The binder covers a surface of the DUF6883 domain-containing protein from Nitrospiraceae where strands, helices and loops meet. The strands present hydrophobic and aromatic side chains among charged ones, while the neighbouring helices are rich in lysine and arginine. The binder is a helical miniprotein of 64 residues.

Target sequence: MKRSNAARAIVDVRKLRDYCLSREHPRGQHKARVFQSALGWTAASAEEVRRRLLEVVQREEATFLGSDDCGKRYALDFSVHGPAGPVTVRSLWIVRRDEDFPRFASCYIL

Starting binder sequence: QSLREVGEEIFERDPGTDPEEAQFFLDFLELPAEGSEEEIDNYGSQLLDEDEFEEVKKIWRELQ

All structures and outcomes here come from computation, with nothing measured in the laboratory. Each variant is made from, and compared with, the best design so far, called the baseline. Changes are always to the binder.

## Variant 1: T17N + E21T

The binder's loop residue T17 hydrogen-bonds to target R27. E21, in helix 2, lies against target Y19 and S106, hydrogen-bonds to them and forms a salt bridge with K31. With T17N + E21T, computed binding goes down sharply. The variant cannot be placed reliably on the target, so its contacts are unknown. Threonine lacks the reach and charge of glutamate, a plausible cause, although T17N may contribute.

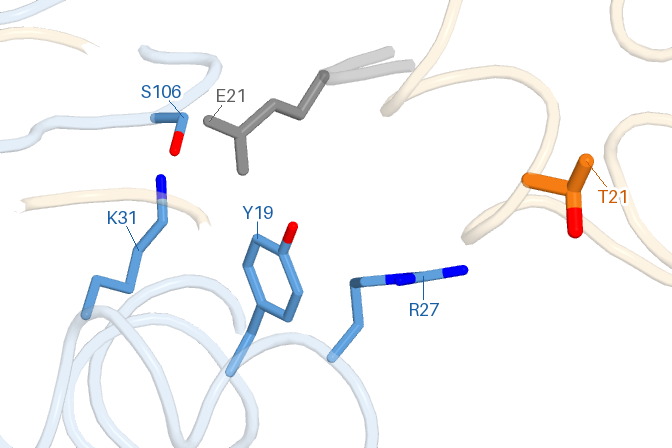
E21T overlaid on the baseline pose, with the old side chain gray, the new one orange and target Y19, R27, K31 and S106 blue. Here and below, any dashes link polar atoms that lie close in one sampled model; the text follows the consensus of the predictions, so the two can differ.

## Variant 2: D18I + F24V

Binder D18 rests on target Y19, while F24, in helix 2, sits on a strand patch formed by target L65, R73, L92, W93 and A105. This variant is expected to be a much weaker binder, and no dependable binding mode emerges. Valine is probably too small to cover the patch, and isoleucine removes a negative charge near a basic surface. The two effects cannot be separated here.

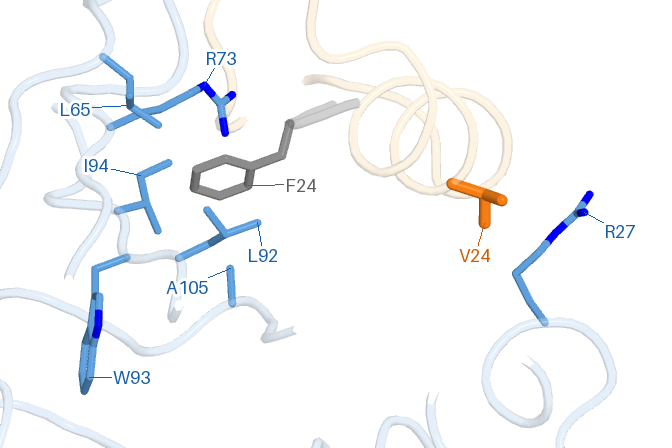
F24V overlaid on the baseline pose, among target residues including L65, R73, L92 and W93.

## Variant 3: F11Y + D14W

Both positions lie near target R27: F11 grazes it from helix 1, and D14 forms a salt bridge with it from the following loop. The pair of changes is predicted to destabilize the complex severely, leaving its geometry uncertain. Trading the arginine's charged partner for a bulky indole is a likely cost, though the added hydroxyl at position 11 could also matter.

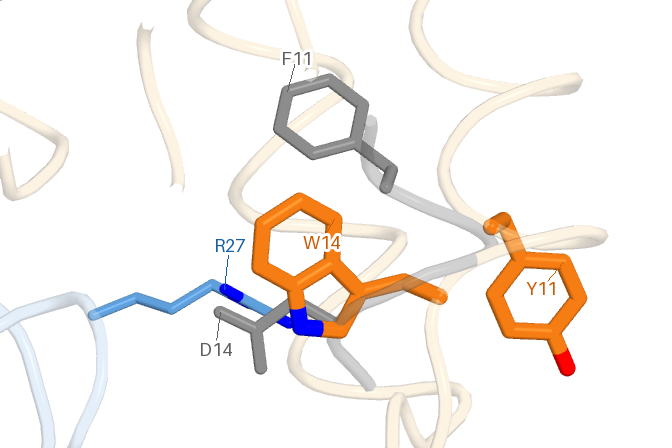
D14W and F11Y beside target R27.

## Variant 4: L47G

L47, in the binder's helix 3, leans against target R27 and also makes a backbone hydrogen bond with it. Computed binding goes far down with glycine, and the binder finds no well-defined position. Glycine has the same backbone groups, so the likely explanation is lost side-chain packing, perhaps together with a looser helix.

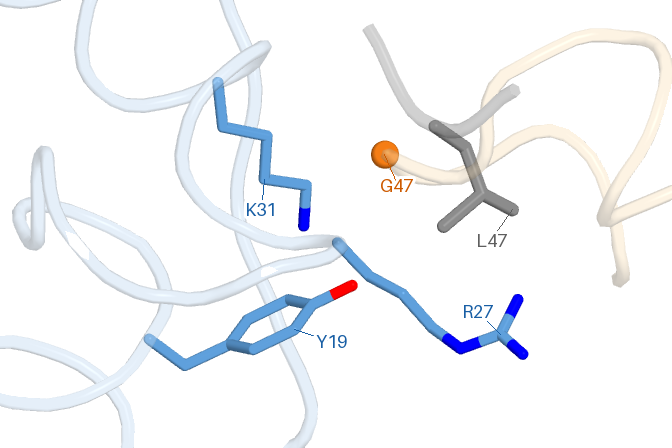
L47G with target Y19, R27 and K31.

## Variant 5: D49Q

D49, in the loop after helix 3, hydrogen-bonds to target H30. The glutamine variant is expected to be a far weaker binder. Its placement is too uncertain to show new contacts. Glutamine can still form hydrogen bonds, but its longer side chain may fit this loop poorly.

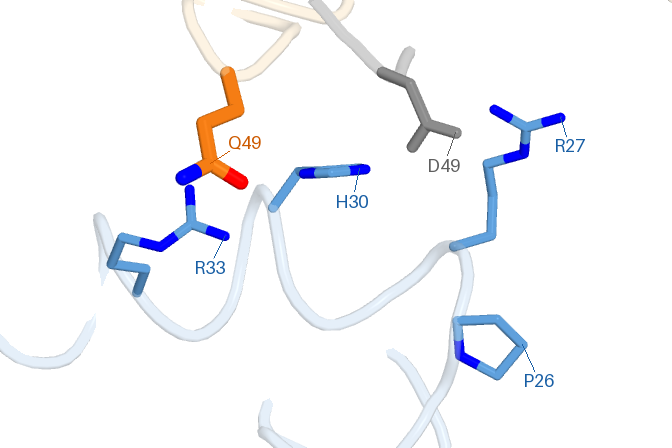
D49Q overlaid on the baseline pose, near target P26, R27, H30 and R33.

## Variant 6: D49S

The same aspartate, the partner of target H30, now becomes serine. Computed binding goes up, and D49S enters the baseline. S49 only brushes target R27 and H30. Elsewhere, binder D18 gains a salt bridge with target K15, while T17 loses its hydrogen bond to target R27. Serine and glutamine both remove the charge yet have opposite effects, which suggests that small size is what helps, perhaps by letting the binder settle differently.

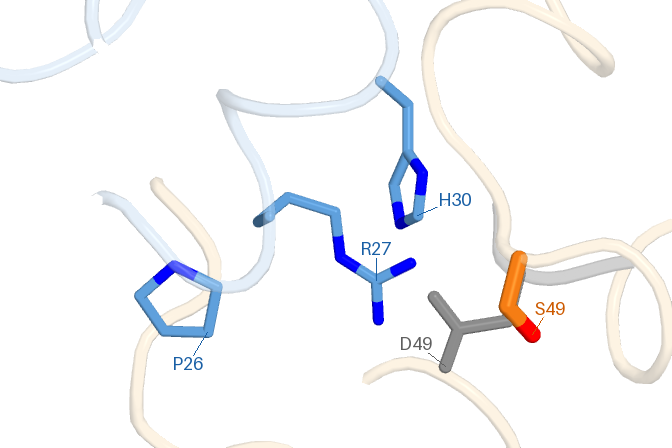
D49S with target P26, R27 and H30.

## Variant 7: N42F

N42, in helix 3, lies against target L110. Phenylalanine here is predicted to destabilize the complex greatly. F42 still touches L110, and a ring beside a leucine would ordinarily seem a good match, so the contacts do not explain the result.

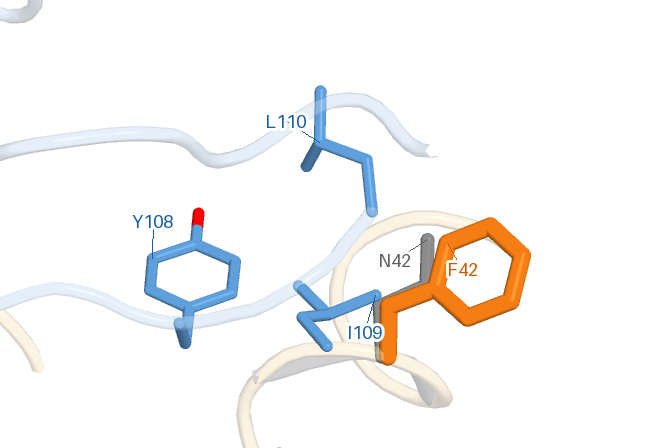
N42F beside target Y108, I109 and L110.

## Variant 8: E21D + Q23F

In helix 2, E21 engages target Y19, K31 and S106, and Q23 rests against target R73. Computed binding goes down steeply when both are changed. D21 keeps the glutamate's partners, F23 hardly reaches R73, and binder residues 14, 16 and 17 pick up contacts with target R27 or H25. The shorter acid may hold its partners only by pulling the binder out of position, but reduced packing at position 23 could equally be responsible.

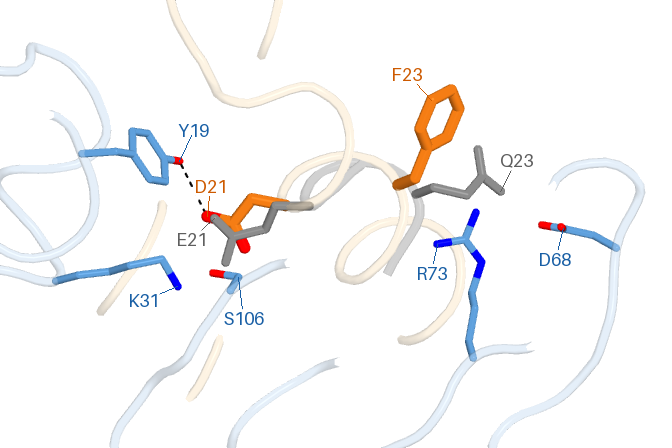
E21D and Q23F with target Y19, K31, D68, R73 and S106.

## Variant 9: G16N + I40L

The binder's loop residue G16 has only marginal contact with target H25, and I40, in helix 3, has no consistent partner on the target. This variant is expected to be a stronger binder, so both changes join D49S in the baseline. N16 now lies against target P26, while L40 stays out of contact. Covering the proline ring may supply the gain, though leucine could also help by favoring the helix.

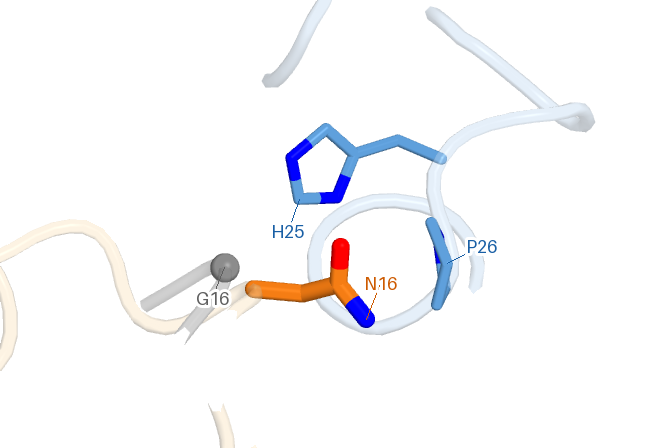
G16N next to target H25 and P26.

## Variant 10: D18R + S49N

In the baseline, D18 pairs with target K15 and rests on Y19, while S49 skims target R27 and H30. Together the changes are predicted to destabilize the complex strongly, and no trustworthy arrangement results. Arginine would put a positive charge beside K15, turning attraction into repulsion. Asparagine may add to the cost by enlarging position 49 again.

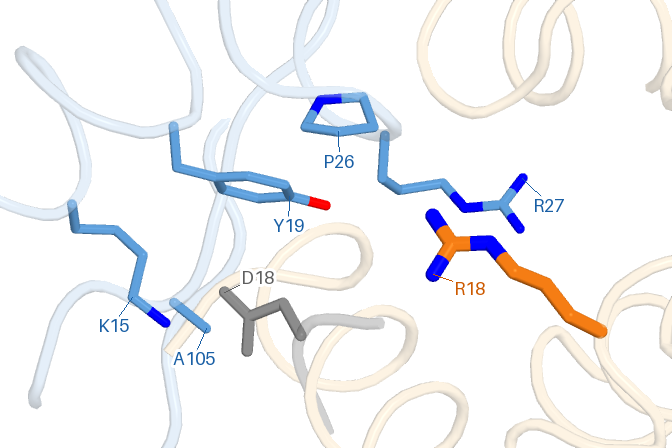
D18R overlaid on the baseline pose, near target K15, Y19, P26, R27 and A105.

## Variant 11: E20Q

E20, in helix 2, forms salt bridges with target K15 and R96. With glutamine, computed binding goes down. Q20 retains only a hydrogen bond to K15, and binder Y43 loses touch with target L92. Because the amide is nearly the same shape as the acid, the comparison points to the negative charge as the useful feature.

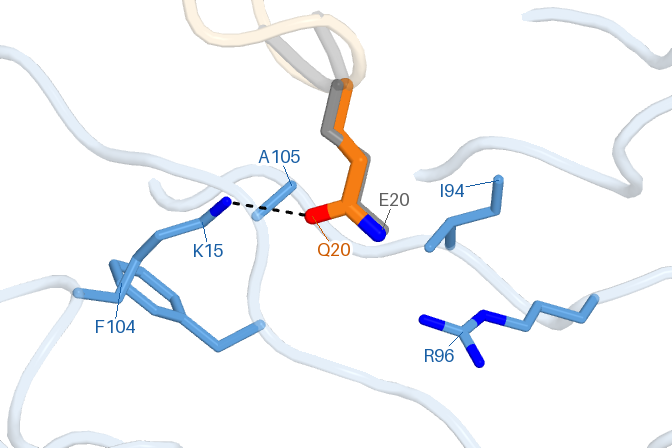
E20Q among target K15, I94, R96, F104 and A105.

## Variant 12: E37L + E62K

Neither E37, in helix 3, nor E62, in helix 4, makes lasting contact with the target. Computed binding is essentially unchanged, and the changes are not carried forward. L37 and K62 also stay clear of the target, which probably explains why even a charge reversal is tolerated.

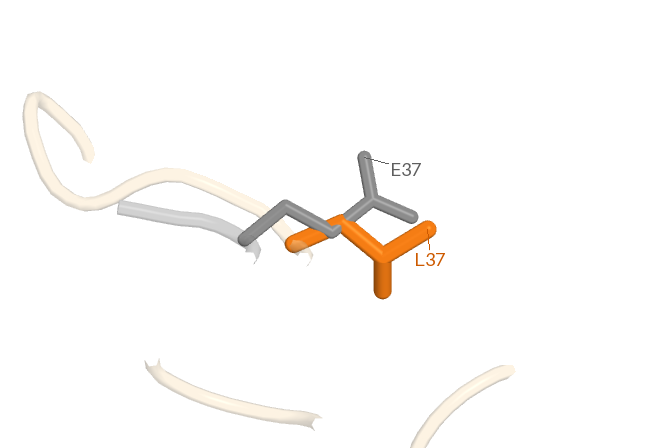
E37L, with no target residue close enough to be drawn.

## Variant 13: Q23V + F24L

Binder Q23 lies along target R73, and F24 covers the patch of L65, R73, L92, W93 and A105. The result of changing both is expected to be a much weaker binder. V23 still meets R73, but L24 reaches only R73 and L92. Leucine is hydrophobic, yet it apparently cannot replace the breadth of a ring. Valine, a poorer helix former than glutamine, may share the blame.

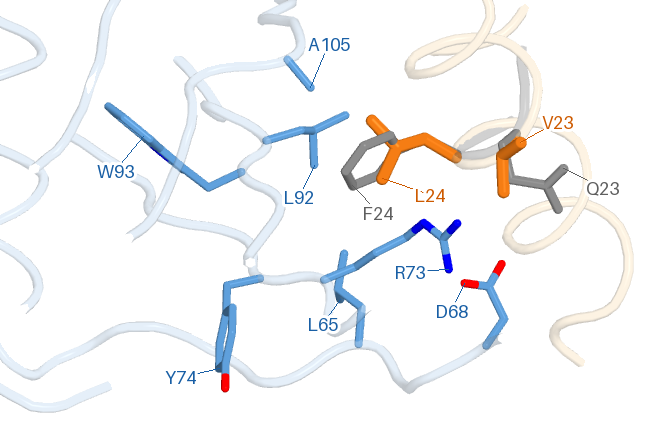
F24L and Q23V facing target residues including L65, R73, L92, W93 and A105.

## Variant 14: G35I + F53L

G35 sits in a binder loop and F53 in helix 4, and neither regularly touches the target. The changes are predicted to stabilize the complex, and both are added to the baseline. The new residues also remain off the interface. Binder N42 gains a hydrogen bond to the backbone of target I109, while Y43 gives up its contact with target L92. An adjustment within the binder may reposition helix 3, but neither change can be credited alone.

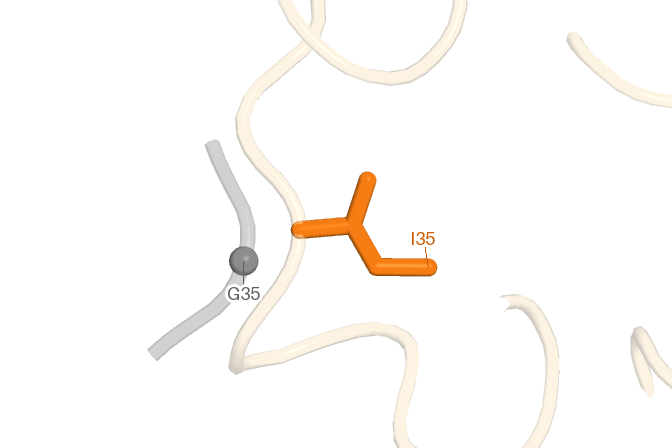
G35I, with no target residue near enough to appear.

## Variant 15: Y43H + E52V

Y43, in helix 3, rests on target Y108, and E52, in helix 4, forms a salt bridge with target R27. Computed binding goes down by a large margin. H43 stays against Y108 and adds a hydrogen bond to it, whereas V52 loses hold of the target. An unfavorable approach of binder D27 to target D68 also disappears. The missing salt bridge is the most evident cost, though the smaller ring at position 43 may play a part.

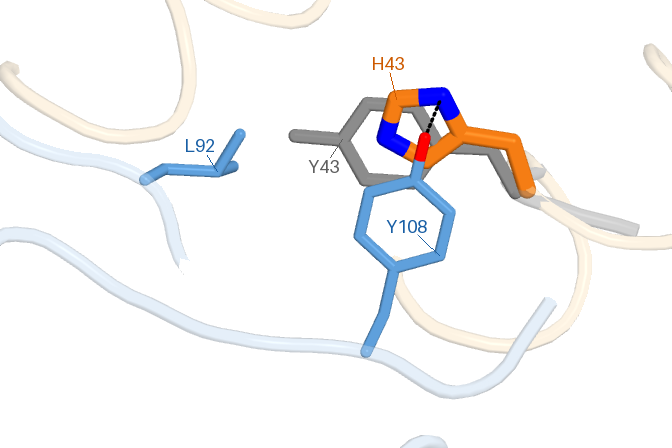
Y43H with target L92 and Y108.

## Variant 16: I10D

I10, in helix 1, makes only glancing contact with target R27. Aspartate here is predicted to destabilize the complex badly, and the binder has no reliable placement. Such a light contact does not account for the loss. The isoleucine may instead support the binder's own hydrophobic packing, where a charge would be costly.

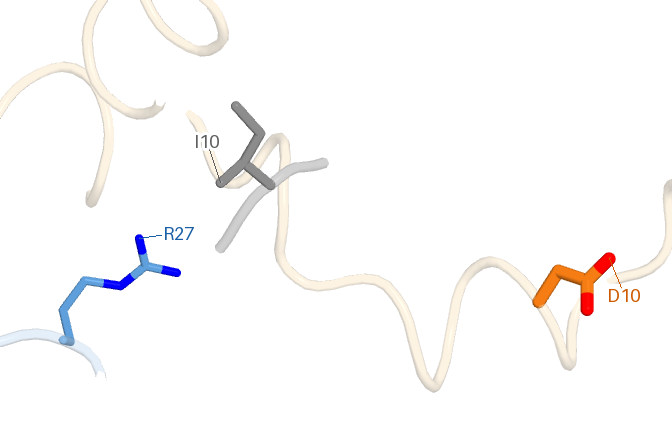
I10D overlaid on the baseline pose, near target R27.

## Variant 17: F24D + N42S

Binder F24 fills the strand patch around target L92, while N42 touches target L110 and hydrogen-bonds to the backbone of I109. This variant is expected to be a far weaker binder. D24 contacts R73 and L92 and forms a salt bridge with R73, but loses L65, W93 and A105. S42 keeps the hydrogen bond and loses L110. Binder E21 and Q23 gain packing against target Y19 and D68, respectively. The new contacts seem unable to repay the packing lost at one or both changed positions.

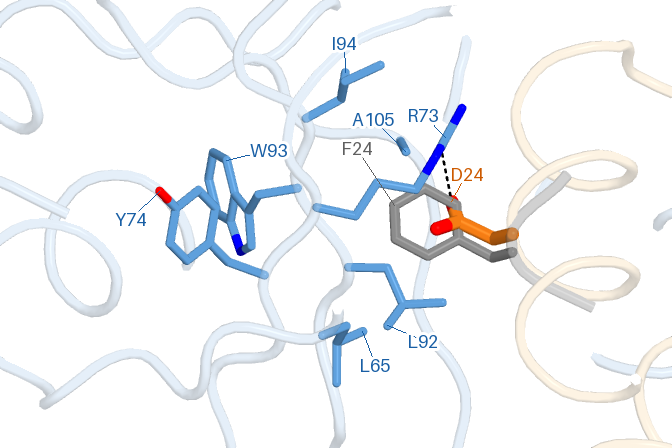
F24D against target residues including L65, R73, L92, W93 and A105.

## The best design and what the target favors

The best design of the series is variant 14, which carries G16N + G35I + I40L + D49S + F53L. It is expected to be a much stronger binder than the starting design, and its interface is predicted with confidence.

Final binder sequence: QSLREVGEEIFERDPNTDPEEAQFFLDFLELPAEISEEELDNYGSQLLSEDELEEVKKIWRELQ

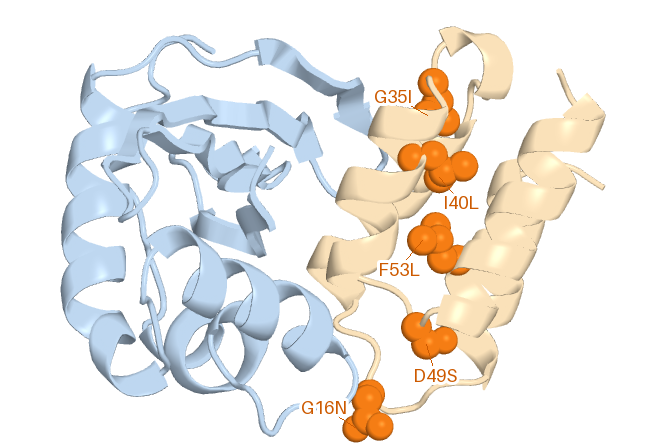
The whole final complex, with the target pale blue, the binder pale orange and side chains that differ from the start as orange spheres.

The predictions favor a broad aromatic side chain at binder position 24, covering the target's strands, and acidic residues facing its basic ones. Binder D18 and E20 meet target K15, E20 also meets R96, E21 meets K31, D27 meets R73, and D14 and E52 meet R27. Among these positions, only 20 is tested alone, and 27 is not varied. Along helix 3, the favored design keeps leucine at 47 against target R27, asparagine at 42 by I109 and L110, and tyrosine at 43 on Y108. Binder Q46, also not varied, contacts target K31, V34, Y108 and I109.

At the edges, the predictions favor a small serine at binder position 49 and, as pairs, G16N + I40L and G35I + F53L. They argue against neutralizing or reversing the salt-bridging acids, shortening E21 or shrinking F24, although much of that evidence comes from paired changes. Single changes show more directly what to avoid: phenylalanine at 42, glycine at 47, glutamine at 20 or 49, and aspartate in place of the hydrophobic I10.